# Shaping a minibinder for a DUF4105 domain-containing protein

The target, a DUF4105 domain-containing protein from Pseudomonadota: MPDRSIVFAGDKVALIVRGKTSAKHSPGNLAQHADCVRSNGSPVGYFGAPGEGSAYLTSAVLIGIRGEVYDLDGFKKNRPYYIDAKVARGYGTVSTALVVRVPGSQAERFDDYWSRLSADPSTFRLLGKNCSTRASGAFRHAGILAAGIPGLDTPNNLYKQLVRQRRDLCESYSGYIGFTTAGGNATMVVEDP

The starting binder, 86 residues long: DFLEILEELLQLFKKSNLSPEEKAVFLAILDYFLETLEAFLKKFKDANDDEYQEAREQFEDFVEYAVSIFKEVVNFFNSHSRDRRR

Backbone model:
Amino acid sequence: MPDRSIVFAGDKVALIVRGKTSAKHSPGNLAQHADCVRSNGSPVGYFGAPGEGSAYLTSAVLIGIRGEVYDLDGFKKNRPYYIDAKVARGYGTVSTALVVRVPGSQAERFDDYWSRLSADPSTFRLLGKNCSTRASGAFRHAGILAAGIPGLDTPNNLYKQLVRQRRDLCESYSGYIGFTTAGGNATMVVEDP
Amino acid sequence: DFLEILEELLQLFKKSNLSPEEKAVFLAILDYFLETLEAFLKKFKDANDDEYQEAREQFEDFVEYAVSIFKEVVNFFNSHSRDRRR
């Protein structure tokens, strides 16, 4: 069948670019979001706390809003289309996952970044510390990406940097993305659109 | 070319009938853009050709992103201004 299953057993981590429909597709600037997958296969993402209206939007740009880190339960509650392939298909939510093979020490530092951010999510800003600059921070803290200017990292730009710097250690999967825990291992499933 | 993008942003600002709140958002976006440009120039001043090409692409993507944020903020405020005219 066309579906792909990727097992995370401490040997890889991933970037997911929501709204990116293929490895070569460049999604619209505001139509993209970045999440990650920890080395144990659990999804993780950085979000601004929910809100609406012009005052909320102004705050998200000028001074920031409360940050939140979603684990699997947070995604189930707030963004099920990001972690359930059937729900993603129903919403038409196509994503591209870039899986990066890493040594165990880099995997540990990557996961540690997310654990620390989860304990103290700090302030989210649309131009500043956001979904993609936090994901970039995780990759750079782990030593997977060279040091750079994290503020320049849009989700797709981060994707391109990883592909360039990690080359043969990267593999890209595009489709409707879901997560399951079969056989004691966390597995990312990618269904063809 | 970076100066042309900055001038384009300033012309957008001048042509827009922005409220004081909208102007504050624009200036915050502009400040962030200028700080990022300064960091970019410092970091890649002596870059080799490959380093420069990657950095240029990254910065161009950032500029497009920043402009898109600004335009969406202005569009959002314009779409809601009718509700404030009561």

The binder's second and third helices lie across a site with three parts. A target helix presents Ser54, Thr58, Val61 and Leu62. Target loops supply Asn29 and the hydrophobic Leu30, Leu126, Leu127, Ile149 and Leu152. A more polar helical stretch carries Asn157, Lys160, Gln161 and Arg164.

Every structure and binding outcome here is computed rather than measured. Each design is built on and compared with the reference, the best design so far.

## Valine 25 to threonine, glutamine 58 to serine

Binder Val25, in helix 2, rests against target Thr58, Val61 and Leu62. Gln58, in helix 3, meets target Leu152, Asn157 and Gln161. How do small hydroxyl side chains fare here?

Prediction: This is expected to be a weaker binder. It cannot be placed reliably on the target, so its contacts are unknown and neither substitution can be singled out.

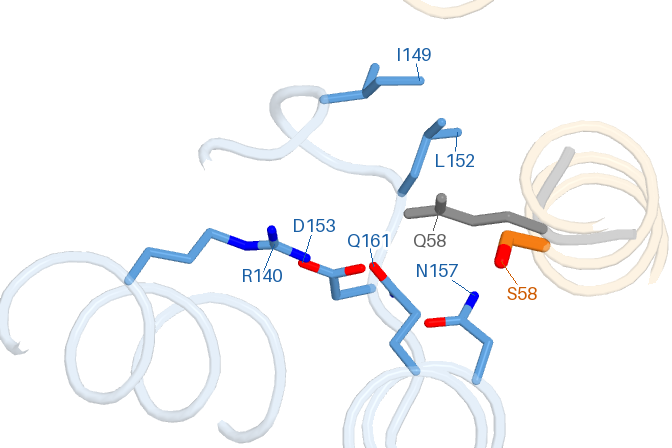
Glutamine 58 to serine near target Leu152, Asn157 and Gln161, with the old side chain gray, the new one orange and target residues blue. Here and below, any dashes link polar atoms that lie close in one sampled model; the description keeps to bonds found in a majority of the models.

## Glutamate 72 to arginine

Binder Glu72, in helix 3, leans on target Leu30. Does reversing its charge matter?

Prediction: The modelled interface is about as good as before, and the reference stays. Arg72 only grazes target Leu57. Neither charge can pair with a leucine, which may explain the indifference.

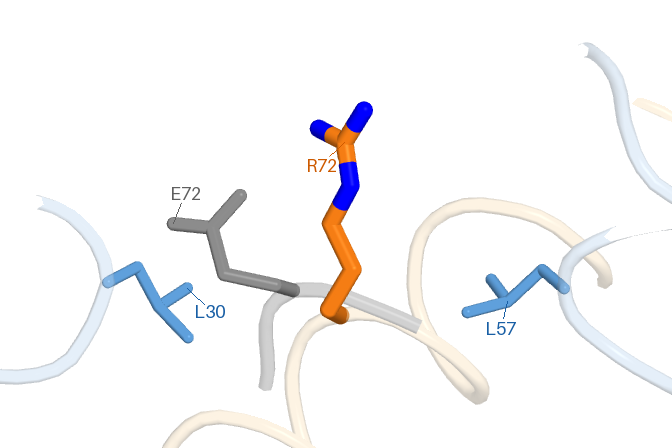
Glutamate 72 to arginine beside target Leu30 and Leu57.

## Glutamate 64 to serine, tyrosine 65 to asparagine

In helix 3, Glu64 hydrogen-bonds through its backbone to target Asn29. Tyr65 touches target Asn29, Leu127 and Thr154 and hydrogen-bonds to the backbone of Leu126. What happens when both shrink?

Prediction: The modelled interface deteriorates. No dependable binding arrangement emerges, so the missing aromatic ring is only a possible cause.

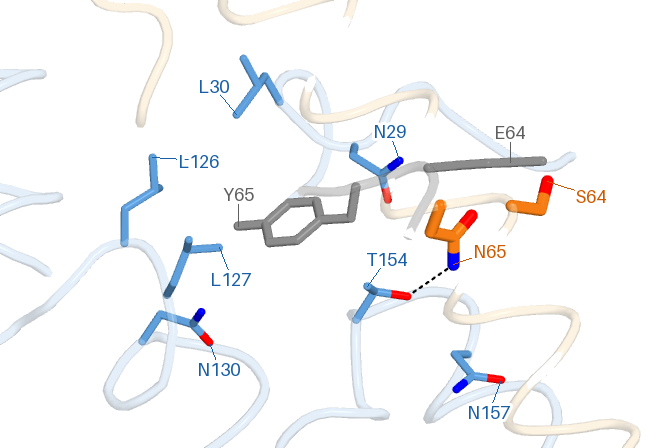
Tyrosine 65 to asparagine and glutamate 64 to serine near target Asn29, Leu126 and Leu127.

## Glutamate 54 to phenylalanine

Binder Glu54, in helix 3, scarcely reaches target Gln161 and Arg164. What does an aromatic ring do among these polar residues?

Prediction: A much stronger binder is expected, and it becomes the reference. Phe54 lies against target Lys160, Gln161 and Arg164, whose polar tips sit on carbon stems that probably suit a flat ring. Binder Asp50 also gains a salt bridge to Arg164, and Gln58 a hydrogen bond to target Asn157.

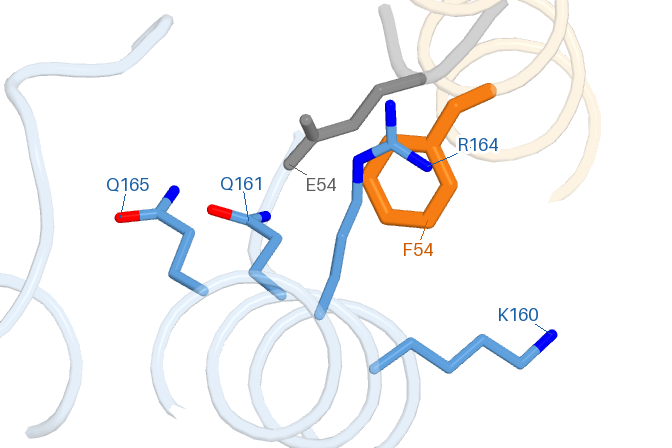
Glutamate 54 to phenylalanine beside target Lys160, Gln161 and Arg164.

## Alanine 39 to asparagine, phenylalanine 76 to alanine

Ala39, in helix 2, brushes target Ile149, while Phe76, in helix 3, covers target Gly53, Ser54 and Leu57. What if one grows and the other shrinks?

Prediction: The modelled interface improves, and both substitutions carry forward. Asn39 still only brushes Ile149, and Ala76 keeps just Ser54. Binder Glu21 lets go of target Thr58, and Gln58 loses its new hydrogen bond. These contacts do not explain the gain.

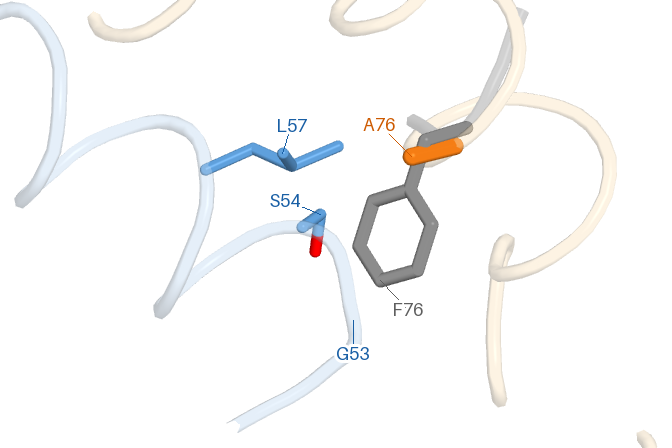
Phenylalanine 76 to alanine beside target Gly53, Ser54 and Leu57.

## Valine 25 to threonine, glutamate 57 to aspartate

Binder Val25 still meets target Thr58, Val61 and Leu62, while Glu57, in helix 3, has no consistent partner. Do two modest changes register?

Prediction: Binding is expected to be weaker. Thr25 retains only Val61, although Asp57 forms a salt bridge with target Lys160. Trading a methyl for a hydroxyl may suit the largely hydrophobic patch poorly, but that change is not isolated.

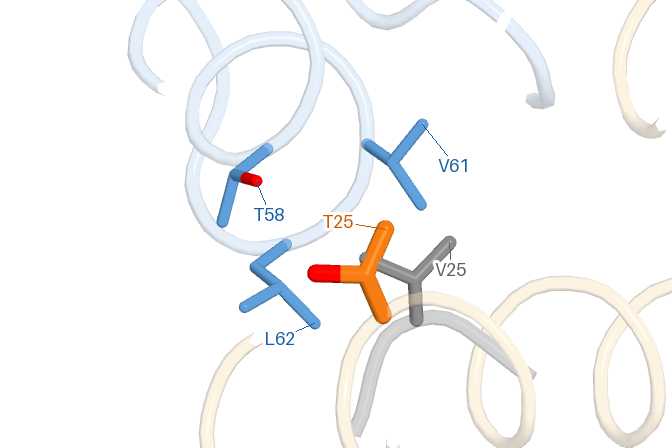
Valine 25 to threonine beside target Thr58, Val61 and Leu62.

## Isoleucine 29 to tyrosine, aspartate 50 to glutamate, phenylalanine 54 to isoleucine

Ile29, in helix 2, touches target Leu127. In helix 3, Asp50 pairs with target Arg164, and Phe54 spans Lys160, Gln161 and Arg164. How do the replacements compare?

Prediction: The modelled interface deteriorates sharply. Tyr29 adds target Val61, but Glu50 loses the salt bridge and Ile54 reaches only Arg164. A looser hold on the polar stretch is a plausible cause, though any of the three could contribute.

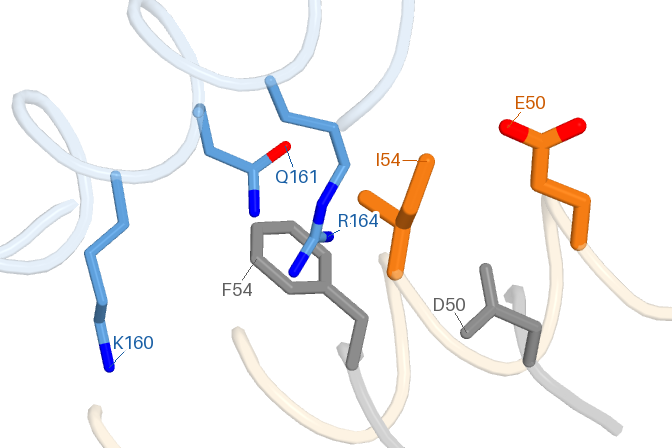
Phenylalanine 54 to isoleucine and aspartate 50 to glutamate near target Lys160, Gln161 and Arg164.

## Threonine 36 to valine, alanine 55 to leucine, histidine 80 to glutamate

Thr36, in helix 2, skims target Ile149 and Leu152. In helix 3, Ala55 makes no lasting contact and His80 grazes target Ser54. What comes of changing all three?

Prediction: This design is expected to be a stronger binder and becomes the reference. Val36 meets target Gly151, Leu55 reaches Ile149, and Glu80 hydrogen-bonds to the backbone and side chain of Ser54. Together, nonpolar cover for the loop and an acceptor for the serine probably outweigh contacts lost elsewhere.

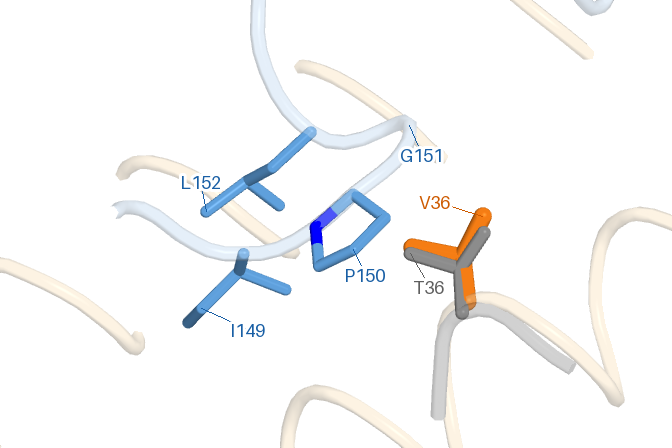
Threonine 36 to valine beside target Ile149, Pro150, Gly151 and Leu152.

## Phenylalanine 59 to serine

Binder Phe59, in helix 3, presses on target Leu152. How does a small polar residue do there?

Prediction: Expect a much weaker binder. Ser59 hardly reaches Leu152, and binder Tyr65 loses touch with target Asn29. The leucine likely needs a sizeable hydrophobic partner.

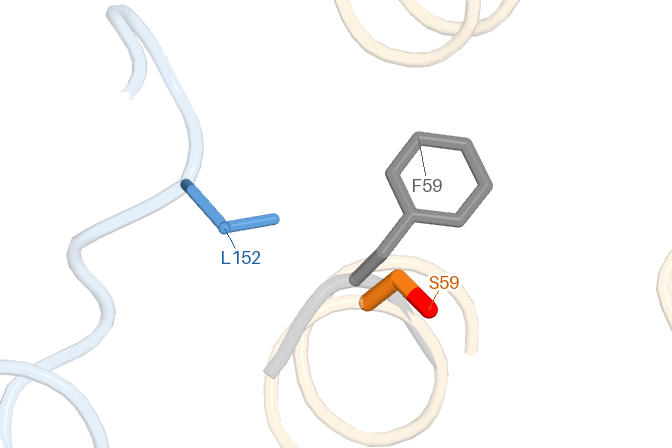
Phenylalanine 59 to serine beside target Leu152.

## Tyrosine 65 to asparagine

Binder Tyr65 now sits among target Asn29, Leu30, Leu127 and Thr154, hydrogen-bonded to the Leu126 backbone. What does this substitution do alone?

Prediction: The modelled interface deteriorates greatly. Asn65 keeps only Thr154. Asparagine can form hydrogen bonds, but apparently lacks the reach and broad surface to bridge these loops.

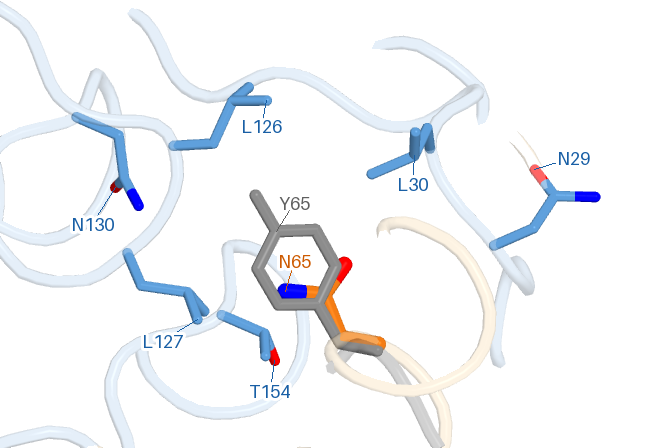
Tyrosine 65 to asparagine among target Asn29, Leu30, Leu126, Leu127 and Thr154.

## Alanine 76 to glycine

Binder Ala76 touches target Ser54. Does removing a methyl group make a difference?

Prediction: A weaker binder is expected. Gly76 makes only glancing contact with Ser54. Since the earlier design tolerated losing a whole ring here, glycine's tendency to loosen helices may matter alongside its size.

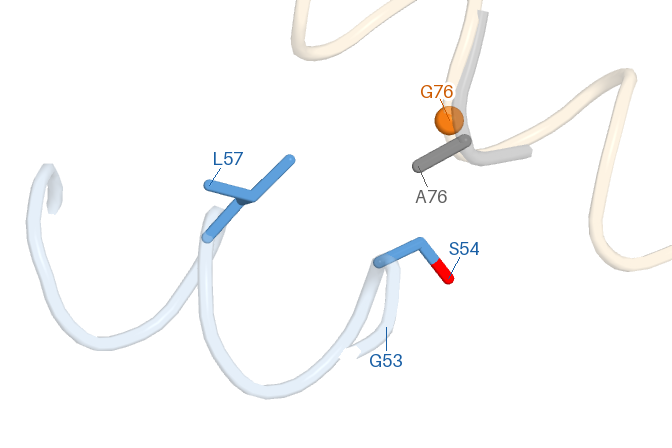
Alanine 76 to glycine near target Gly53, Ser54 and Leu57.

## Valine 25 to threonine, tyrosine 65 to asparagine

Binder Val25 contacts the target helix around Val61, and Tyr65 links the target loops around Asn29 and Leu127. How do these substitutions behave together?

Prediction: The modelled interface deteriorates markedly. Thr25 holds only Val61, while Asn65 touches target Asn29 and Thr154 without the bond to Leu126. Losing tyrosine alone was already costly, so threonine's share is unclear.

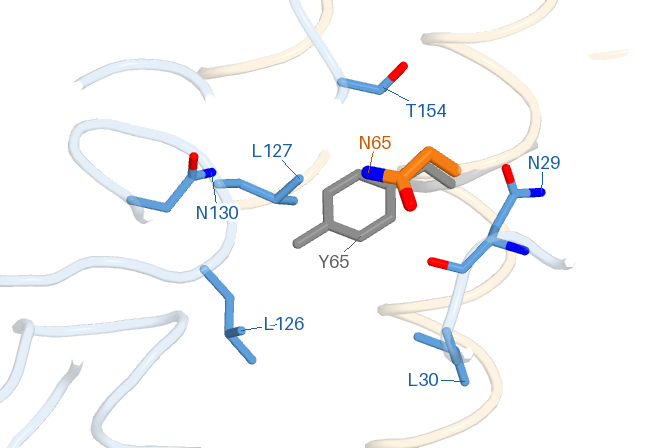
Tyrosine 65 to asparagine near target Asn29, Leu126, Leu127 and Thr154.

## Asparagine 75 to arginine

Binder Asn75, in helix 3, has no regular target partner. What does a longer, positive side chain do?

Prediction: Expected binding is essentially unchanged, and the reference stays. Arg75 finds no partner either, which likely explains the result, although binder Lys43 gains a hydrogen bond to the backbone of target Ala147.

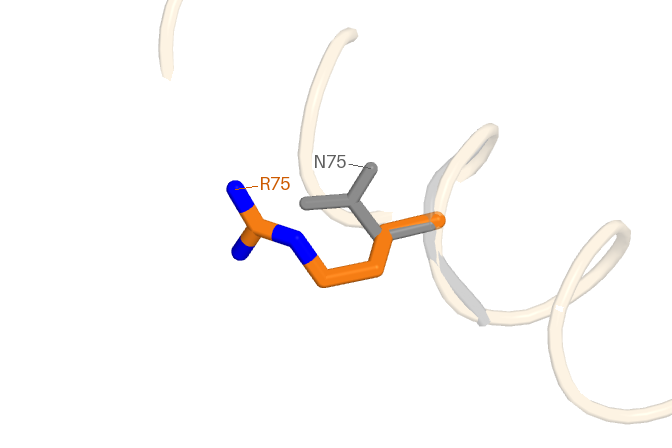
Asparagine 75 to arginine, with no target residue near enough to draw.

## Valine 25 to serine, glutamate 64 to leucine, isoleucine 69 to tyrosine

Binder Val25 meets target Thr58, Val61 and Leu62, and Glu64 bonds to target Asn29. Ile69, in helix 3, rests on target Leu30 and Leu126. What follows from replacing them together?

Prediction: This is expected to be a far weaker binder. Ser25 loses Leu62, and Leu64 merely skims target Pro27. Tyr69 adds target Leu127, but binder Phe59 comes off target Leu152. The bulkier tyrosine may shift the helix, though the three effects cannot be separated.

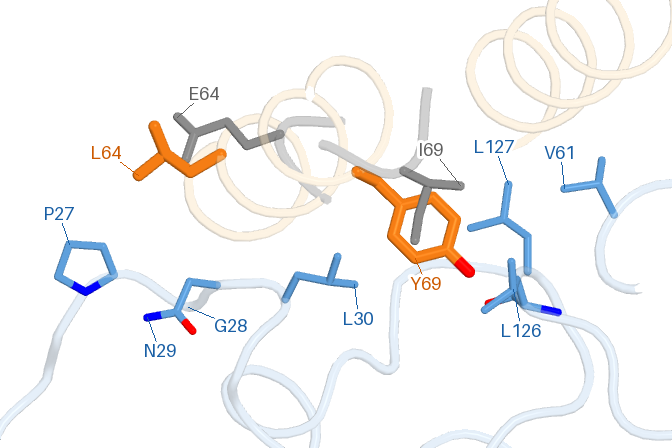
Isoleucine 69 to tyrosine and glutamate 64 to leucine near target Pro27, Asn29, Leu30, Leu126 and Leu127.

## Aspartate 50 to alanine, phenylalanine 59 to leucine

Binder Asp50 pairs with target Arg164, and Phe59 covers target Leu152. What happens without that charge and that ring?

Prediction: The modelled interface holds roughly level, and the reference stays. Ala50 loses the salt bridge, while Leu59 keeps Leu152. Hydrophobic bulk seems sufficient at 59 and the bridge dispensable, unless opposing effects cancel.

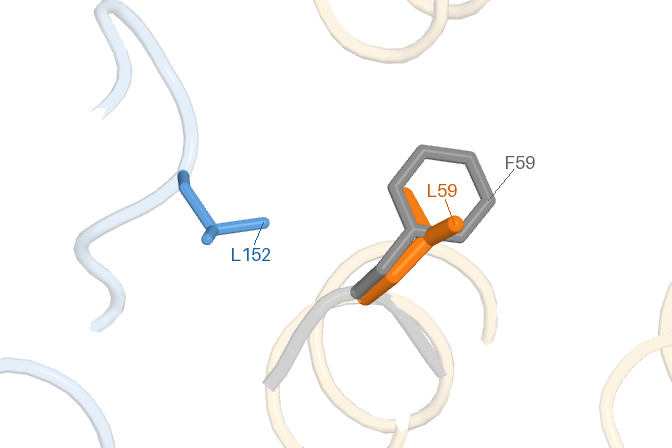
Phenylalanine 59 to leucine beside target Leu152.

## The resulting binder

The best design is expected to be a much stronger binder than the start, and its interface is modelled with confidence. It carries threonine 36 to valine, alanine 39 to asparagine, glutamate 54 to phenylalanine, alanine 55 to leucine, phenylalanine 76 to alanine and histidine 80 to glutamate.

Its sequence: DFLEILEELLQLFKKSNLSPEEKAVFLAILDYFLEVLENFLKKFKDANDDEYQFLREQFEDFVEYAVSIFKEVVNAFNSESRDRRR

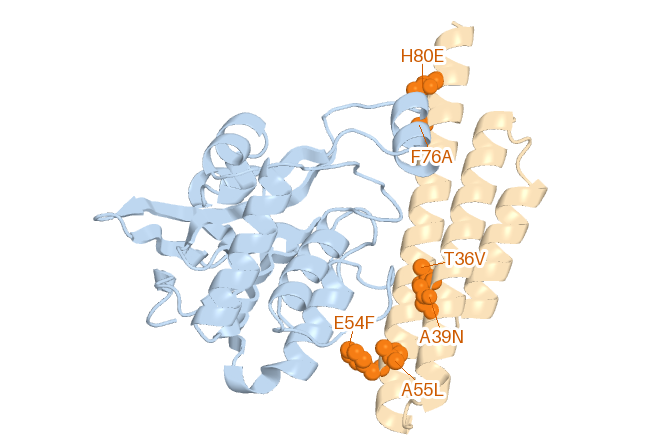
The final complex, with the target pale blue, the binder pale orange and side chains that differ from the start as orange spheres.

## What this target wants

The predictions most clearly favor three features of binder helix 3: phenylalanine at 54 against target Lys160, Gln161 and Arg164, a large hydrophobic residue at 59 over target Leu152, and tyrosine at 65 bridging the loops and bonding to the target's Leu126 backbone.

They also favor binder Val36, Leu55 and Glu80 as a group, and Asn39 with Ala76 as a pair. Val25 looks worth keeping, though it is never changed alone, while positions 72 and 75 tolerate arginine. The predictions argue against small polar residues at 59 and 65, and probably at 25, and against glycine at 76.